The binder covered a patch of helices and loops on an antitoxin SocA-like Panacea domain-containing protein from Sulfolobales. Tyrosines, a phenylalanine, a leucine, a proline and a methionine gave this surface a largely nonpolar character, while arginines added positive charge.

Target sequence: MGNIDIALSVLKYAKPDLRLDIKNSFDDRLRLQKYVFIMEKLGLNLGYDFNEYLRGPYSPGLAMDYYGNADTVKELKISRELTNEERKVAEKMKEIVELTPTELEALSYVLLKGWLCDDDALVNVGFYKPHLTVNEVERAIGVGRRVLGCK

Starting sequence of the 70-residue minibinder: SLEEMKKIVEKNIKELKKMIKKVQDPKLKKMMESLLIGSEESEGNEDQLEELIIVYSALAKEFKKDKASQ

Predicted starting complex, target first:
């Protein structure tokens, strides 16, 4: 299991009014999974192992942690201070937490596949995820490239 | 298939109830109780059922460690 307290502190900094009702909302559980996956792609070592499942990157260890801490997750009841490195990631997460569910799905899938900086990323996502609109995928890739960087 | 996953979740619900009665670690017990509620209340599609099965497998591994350390 990883360090969920760090992840929640980053989310609280990025969007203090964020609410994730992981107990009652499957969609909020998936949002948390994708947020934490992206935090680790941004360089935080939170200790979660992510694998590809039907809805994209998923960590069973993270799921165990939020099932054991549902009230803390829902209200972001965490008071620890961020380190400088955590704050840098939290600043970048400010754009991530504003993505729509479909944009977040698209970005997390692109990152899982390692396609973020590929010229054909849009075409590849369209082939494997035809339910996502071109505009949603383009926006997600654009945010990802700005936030995580490409050369 | 969806029907196979539903049968697995039903079996897992029965096993969770047994594990909850035996588990010593209060943190692990809380995790199991939360998963049990989610599993019993699920009207789930394939994606939700997959989640429940994956989390159950992880909790079952931790339960074995909890038992071995008792």
């Amino acid at each position: 299991m990883g360090n969920i307290d760090i992840a929640l502190s980053v989310l609280k900094y990025a969007k203090p009014d964020l609410r994730l009702d992981i107990k009652n909302s499957f969609d909020d559980r998936l949002r948390l999974q994708k947020y934490v996956f992206i935090m680790e792609k941004l360089g935080l070592n939170l200790g979660y192992d992510f694998n590809e499942y039907l809805r994209g990157p998923y960590s069973p260890g993270l799921a165990m942690d939020y099932y054991g801490n549902a009230d803390t997750v829902k209200e972001l009841k965490i008071s620890r201070e961020l380190t400088n490195e955590e704050r840098k990631v939290a600043e970048k997460m400010k754009e991530i937490v504003e993505l729509t569910p479909t944009e977040l799905e698209a970005l997390s899938y692109v990152l899982l596949k390692g396609w973020l900086c590929d010229d054909d990323a849009l075409v590849n996502v369209g082939f494997y995820k035809p339910h996502l609109t071109v505009n949603e995928v383009e926006r997600a890739i654009g945010v990802g490239r700005r936030v995580l960087g490409c050369k | 298939s969806l029907e196979e996953m539903k049968k697995i979740v039903e079996k897992n619900i029965k096993e969770l109830k047994k594990m909850i009665k035996k588990v010593q670690d209060p943190k692990l017990k809380k995790m199991m109780e939360s998963l049990l509620i989610g599993s019993e209340e699920s009207e789930g599609n394939e994606d939700q059922l997959e989640e429940l099965i994956i989390v159950y497998s992880a909790l079952a591994k931790e339960f074995k460690k909890d038992k071995a350390s008792q």

All structures and binding outcomes described here were computed, and none came from experiment.

The binder's second helix laid Met31 against target Met64, and Ser34 and Leu35 against target Tyr67. Its third helix ran from target Phe26 and Arg55 to Met64, with binder Asp47 and Glu51 forming salt bridges to target Arg55 and Arg29, respectively. Each design was made from, and compared with, the best one so far, called the parent.

## Design 1: A58I

A58I probably impaired binding severely, according to the prediction. Binder Ala58 had rested against target Met64, but the variant could not be placed reliably on the target. Isoleucine branches close to the backbone and may have fitted this helical site poorly.

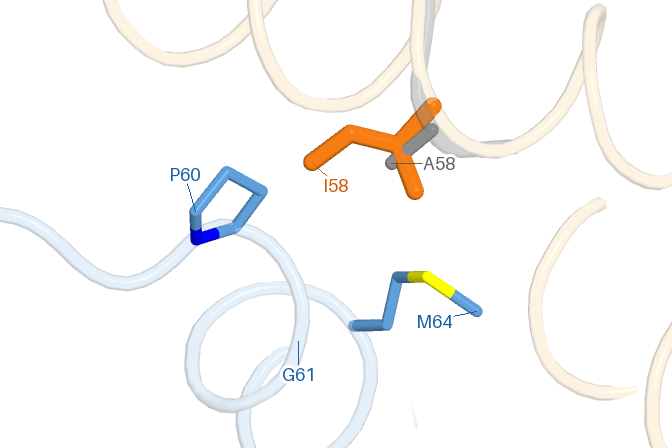
A58I beside target Pro60, Gly61 and Met64, with the old side chain in gray, the new one in orange and target residues in blue. These views use one predicted model apiece and draw its polar contacts as dashes; the description keeps to bonds found in a majority of the models.

## Design 2: E46W

E46W brought no appreciable change in predicted binding. Binder Glu46 had touched target Leu54, whereas the tryptophan found no lasting partner. That contact seemed dispensable, and the parent was kept.

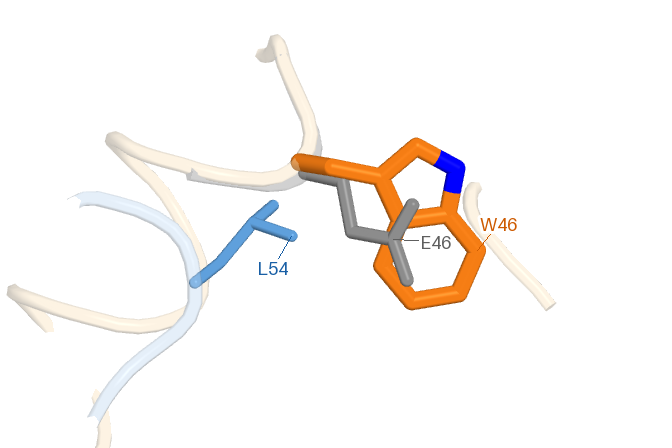
E46W shown with target Leu54.

## Design 3: G38A

The G38A variant was expected to gain a great deal of affinity. Gly38, in the binder's second helix, had made no stable contact, but alanine reached target Tyr67. Its methyl group probably filled a small space beside the ring while steadying the helix. Contacts shifted along the third helix too, where Glu51 took over from Glu46 in touching target Leu54. This design became the parent.

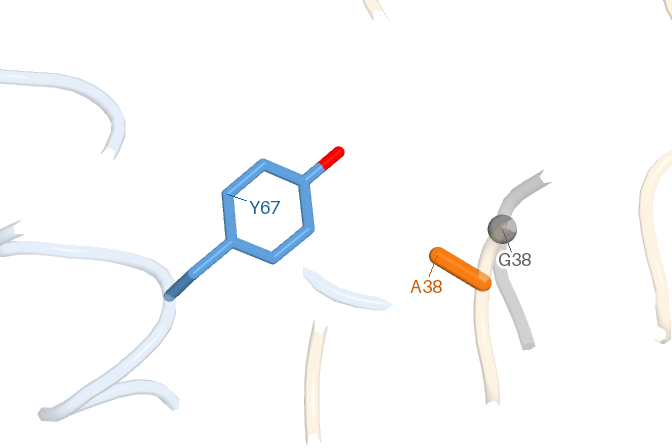
G38A shown with target Tyr67.

## Design 4: Q48Y

For Q48Y, the affinity prediction was a decline from the parent. Both glutamine and tyrosine at this third-helix position lay against target Phe26. The added ring gained no new partner, and the contacts did not explain the loss.

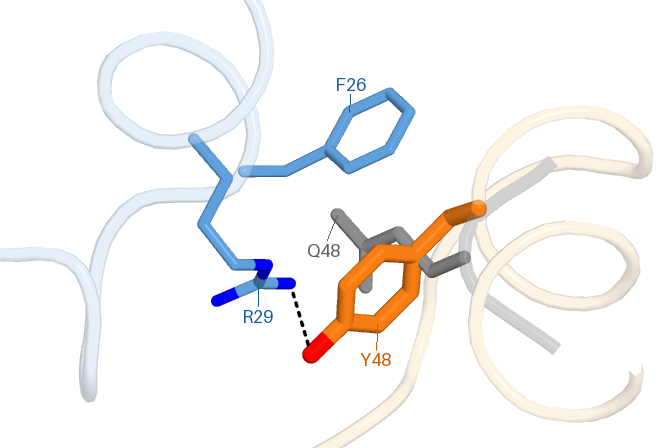
Q48Y beside target Phe26 and Arg29.

## Design 5: M31K

The M31K substitution reduced predicted affinity. Binder Met31 had met target Met1 and Met64, and lysine retained only the latter. A charged tip was probably less suited to these nonpolar neighbours.

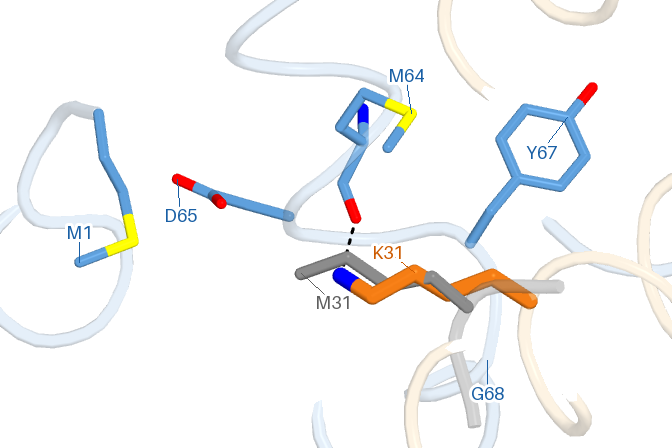
M31K among target Met1, Met64, Asp65, Tyr67 and Gly68.

## Design 6: A38E

A38E appeared highly detrimental to modelled binding. Glutamate kept alanine's contact with target Tyr67 and added a salt bridge to target Arg29, while binder Glu51 lost touch with target Leu54. The ion pair probably could not repay the cost of crowding a charged group into a space suited to a methyl.

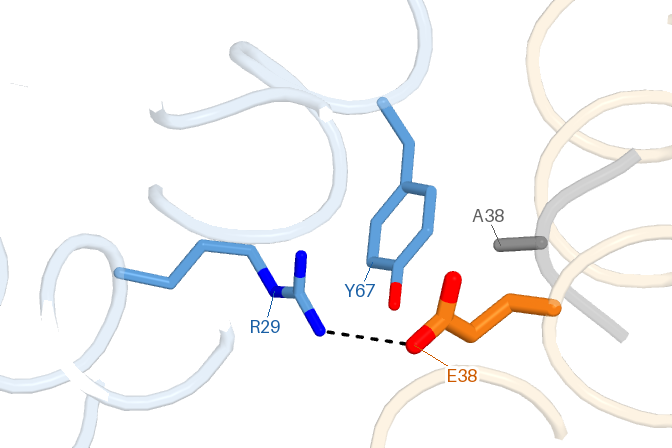
A38E with target Arg29 and Tyr67.

## Design 7: E51K

E51K probably weakened binding greatly, by the computed comparison. Binder Glu51 had paired with target Arg29, hydrogen-bonded to Tyr58 and Tyr66, and lain against Phe26 and Leu54. No dependable arrangement emerged for the variant. Reversing the charge likely replaced attraction to the arginine with repulsion.

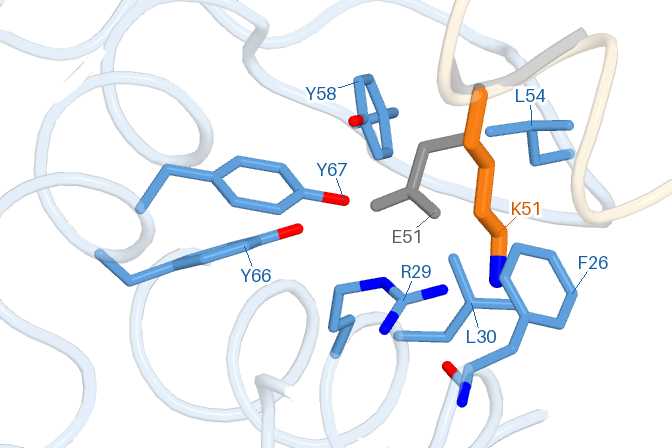
E51K overlaid on the parent's pose, with target residues including Phe26, Arg29, Tyr58 and Tyr66.

## Design 8: E51H

E51H gave a worse predicted binder. Histidine still touched target Phe26 and Tyr58 but lacked the glutamate's salt bridge and hydrogen bonds. Packing alone apparently could not replace them, even with binder Asp47 now resting against target Arg55.

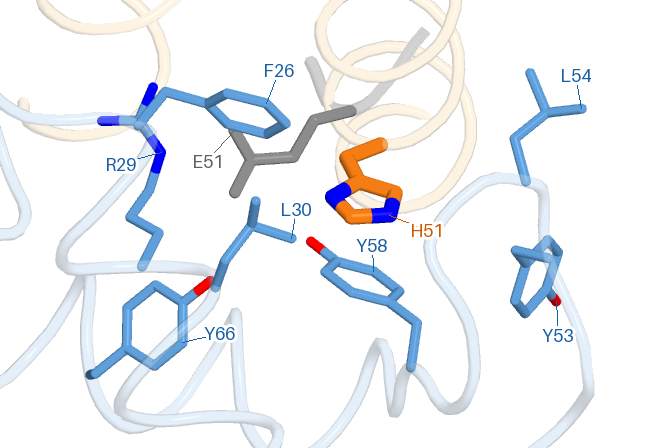
E51H amid target residues including Phe26, Arg29 and Tyr58.

## Design 9: Q48M

The Q48M variant was expected to lose affinity. Methionine, like glutamine, contacted target Phe26, leaving no evident cause in the contacts. Together with Q48Y, it suggested that a more hydrophobic side chain brought no advantage here, despite the aromatic neighbour.

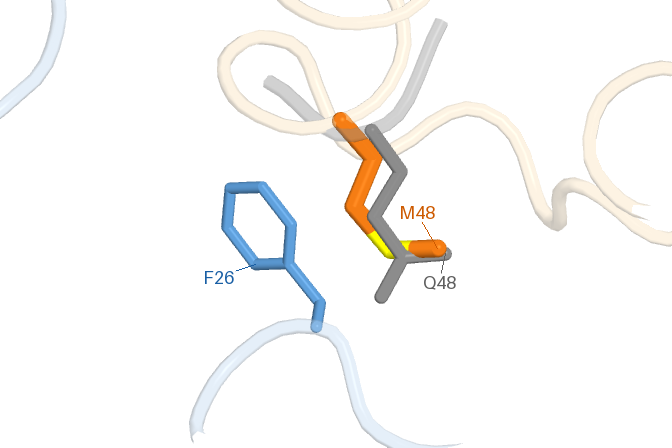
Q48M beside target Phe26.

## Design 10: S34R, E50D and L52E

For S34R, E50D and L52E together, the affinity prediction was a steep decline. In the parent, Ser34 had hydrogen-bonded to the backbone of target Tyr67, Glu50 had lain against target Leu54, and Leu52 had only grazed target Tyr67. The variant had no trustworthy placement. Loss of the serine's bond may have contributed, but no single mutation could be blamed.

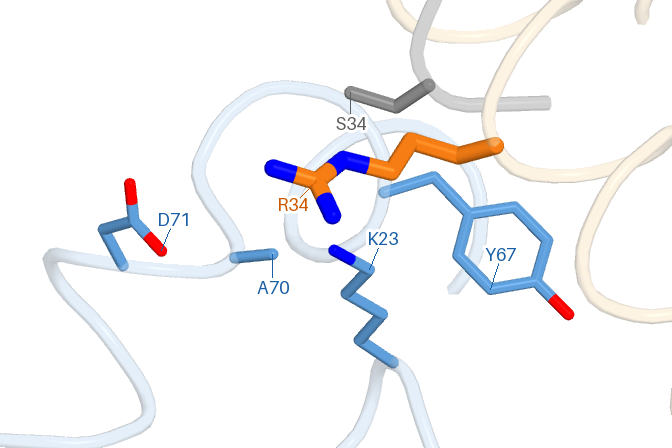
S34R with target Lys23, Tyr67, Ala70 and Asp71.

## Design 11: D47A

The D47A substitution enhanced predicted affinity. Near the start of the third helix, alanine gave up the salt bridge to target Arg55 but nestled against both that residue and Phe26. Binder Ile37, Glu46 and Glu50 gained contacts with target Lys23, Leu54 and Tyr53, respectively, while binder Glu51 left target Leu54. A small, helix-favoring residue may have seated better beside the phenyl ring than a carboxylate. This design became the parent.

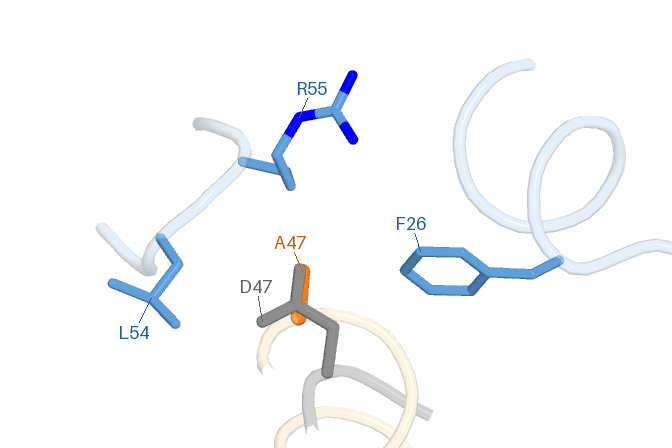
D47A with target Phe26, Leu54 and Arg55.

## Design 12: M31R, Q48E and E62A

M31R, Q48E and E62A together appeared very harmful to computed binding. Binder Arg31 kept methionine's contact with target Met64 and lost that with Gly68, adding a hydrogen bond to the Met64 backbone and a salt bridge to target Asp65. Binder Glu48 stayed against target Phe26 and paired with Arg29, while position 62 only brushed target Met64 before and after. The new polar bonds may not have covered the cost of stripping water from charged groups.

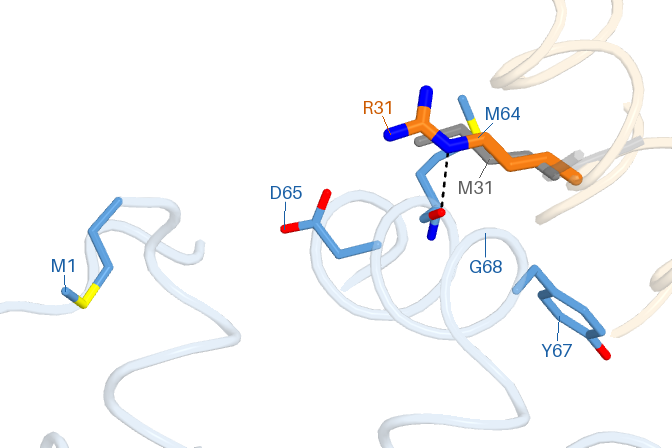
M31R among target Met1, Met64, Asp65, Tyr67 and Gly68.

## Design 13: Q48E

Q48E alone probably made no difference to predicted binding, and the parent stayed. Glutamate retained the contact with target Phe26 and added a salt bridge to Arg29. Binder Glu51 and Glu50, however, lost packing against target Arg29 and Tyr53, respectively, perhaps cancelling the gain. The preceding design's loss therefore pointed toward M31R, E62A or the combination.

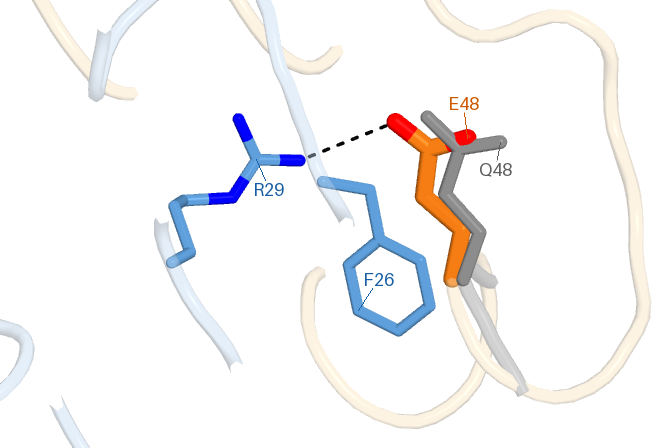
Q48E beside target Phe26 and Arg29.

## Design 14: Q48R

Q48R yielded a far worse predicted binder. Arginine scarcely reached target Phe26, where glutamine had rested. Binder Met31, Ile37 and Glu46 also lost contacts, although binder Ile54 gained one with target Tyr58. Repulsion from target Arg29 plausibly disturbed the wider interface.

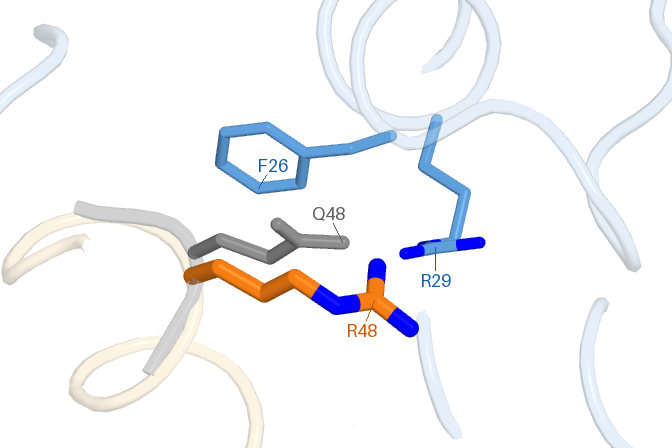
Q48R beside target Phe26 and Arg29.

## Design 15: E51D

The E51D variant was expected to gain affinity. Aspartate preserved the salt bridge to target Arg29, the hydrogen bond to Tyr58 and the contact with Phe26, but dropped a hydrogen bond that the parent made to target Tyr67. Binder Ile54 gained contact with target Tyr58 as binder Glu46 left target Leu54. The shorter acid may have let the helix settle closer. This design became the parent.

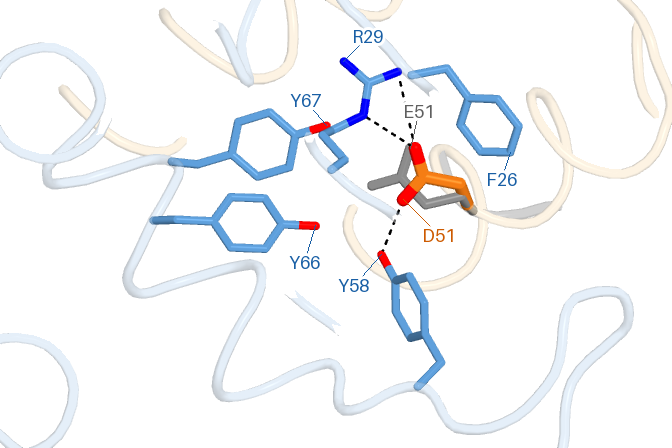
E51D with target Phe26, Arg29, Tyr58, Tyr66 and Tyr67.

## Design 16: Q48D, D51E and A58L

For Q48D, D51E and A58L together, the affinity prediction was an improvement, and all three were carried forward. Binder Asp48 stayed against target Phe26 and took over the salt bridge to Arg29, leaving the restored Glu51 touching only target Tyr58. Binder Leu58 spanned target Pro60 and Met64, where alanine had reached only the methionine. Elsewhere, some packing on target Tyr53 and Tyr58 was lost, and binder Glu46 returned to target Leu54.

The relocated charge, the added nonpolar contact or both may have helped. Leucine's acceptance suggested that the earlier difficulty with isoleucine lay in shape more than size, although the parents differed.

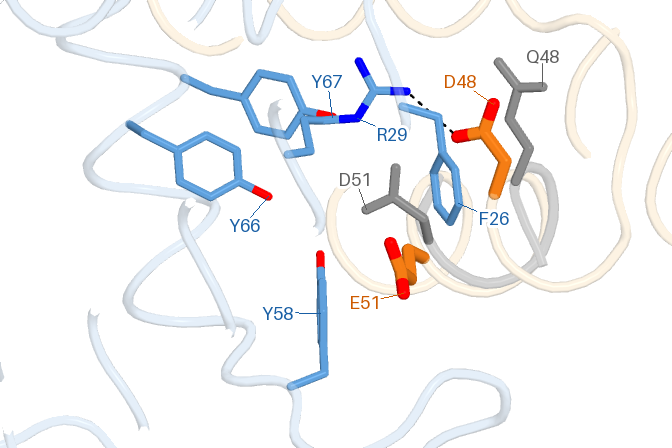
D51E and Q48D with target Phe26, Arg29, Tyr58, Tyr66 and Tyr67.

## Design 17: M31S, I37Y and A38D

The M31S, I37Y and A38D substitutions sharply reduced predicted affinity. In the parent's second helix, Met31 had covered target Met64 and Gly68, Ile37 had met target Lys23, and Ala38 had touched target Tyr67. The variant's position remained uncertain. An acid at position 38 recalled A38E, but its effect could not be separated from the others.

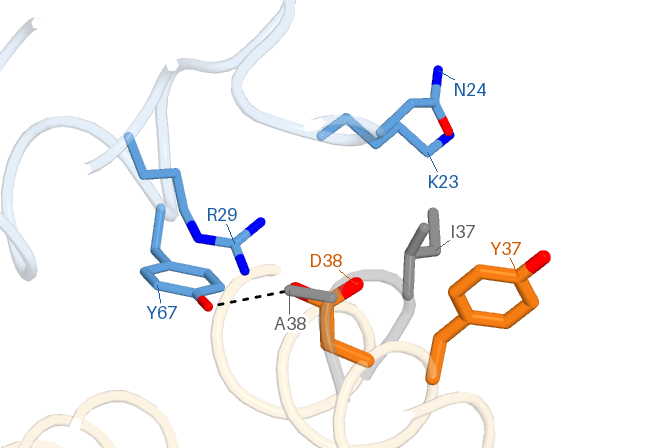
A38D and I37Y with target Lys23, Asn24, Arg29 and Tyr67.

## Design 18: S34Q

S34Q appeared detrimental to modelled binding. Glutamine still touched target Tyr67, but traded serine's hydrogen bond to that residue's backbone for one to the backbone of target Ala70, and lost contact with target Lys23. The shorter serine probably matched the spacing better.

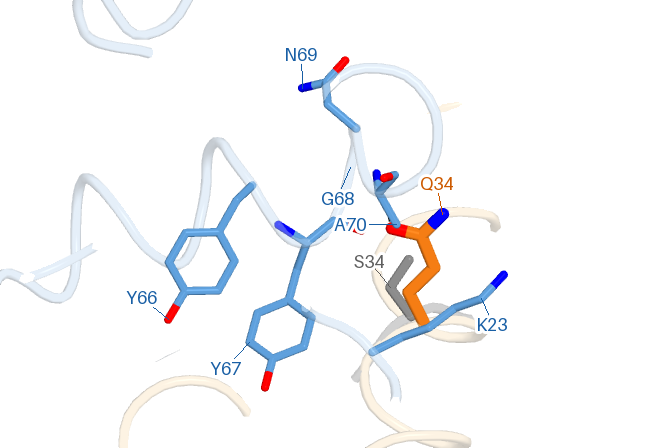
S34Q amid target residues including Lys23, Tyr67 and Ala70.

## Design 19: I37G, A47D and D48P

I37G, A47D and D48P together probably impaired binding heavily, as modelled. Binder Ile37 had contacted target Lys23, Ala47 had met target Phe26 and Arg55, and Asp48 had paired with target Arg29. No reliable complex was obtained. Glycine and proline tend to destabilize helices, and A47D undid an earlier gain, so any of the three could have contributed.

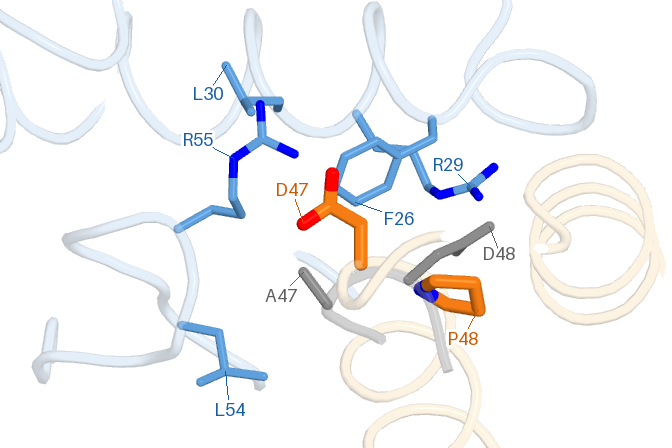
A47D and D48P overlaid on the parent's pose, with target Phe26, Arg29, Leu30, Leu54 and Arg55.

## The preferred interface

Design 16 was the best overall, and was predicted to bind far better than the starting sequence. It differed from the start by G38A, D47A, Q48D and A58L.

Final sequence: SLEEMKKIVEKNIKELKKMIKKVQDPKLKKMMESLLIASEESEGNEADLEELIIVYSLLAKEFKKDKASQ

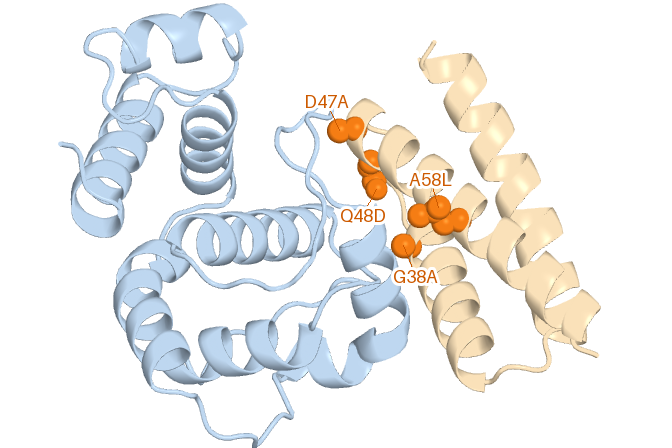
The final complex, with the target in pale blue, the binder in pale orange and side chains that differ from the start as orange spheres.

The predictions favored small binder residues at close approaches: alanine at 38 and serine at 34 against target Tyr67, and alanine at 47 against target Phe26 and Arg55. Nonpolar side chains carried much of the remaining interface. Binder Met31, Leu58 and Leu59 surrounded target Met64, binder Leu35 and Val55 met target Tyr67, and binder Ile54 lay against target Tyr53 and Pro60, although positions 35, 54, 55 and 59 were never varied.

They also favored an acid within reach of target Arg29, supplied in the strongest designs by aspartate at binder position 48 or 51. They disfavored positive charge at 31, 48 or 51, histidine at 51, an acid at 38, large hydrophobic residues at 48, glutamine at 34 and isoleucine at 58. An additional salt bridge was by itself no assurance of better predicted binding.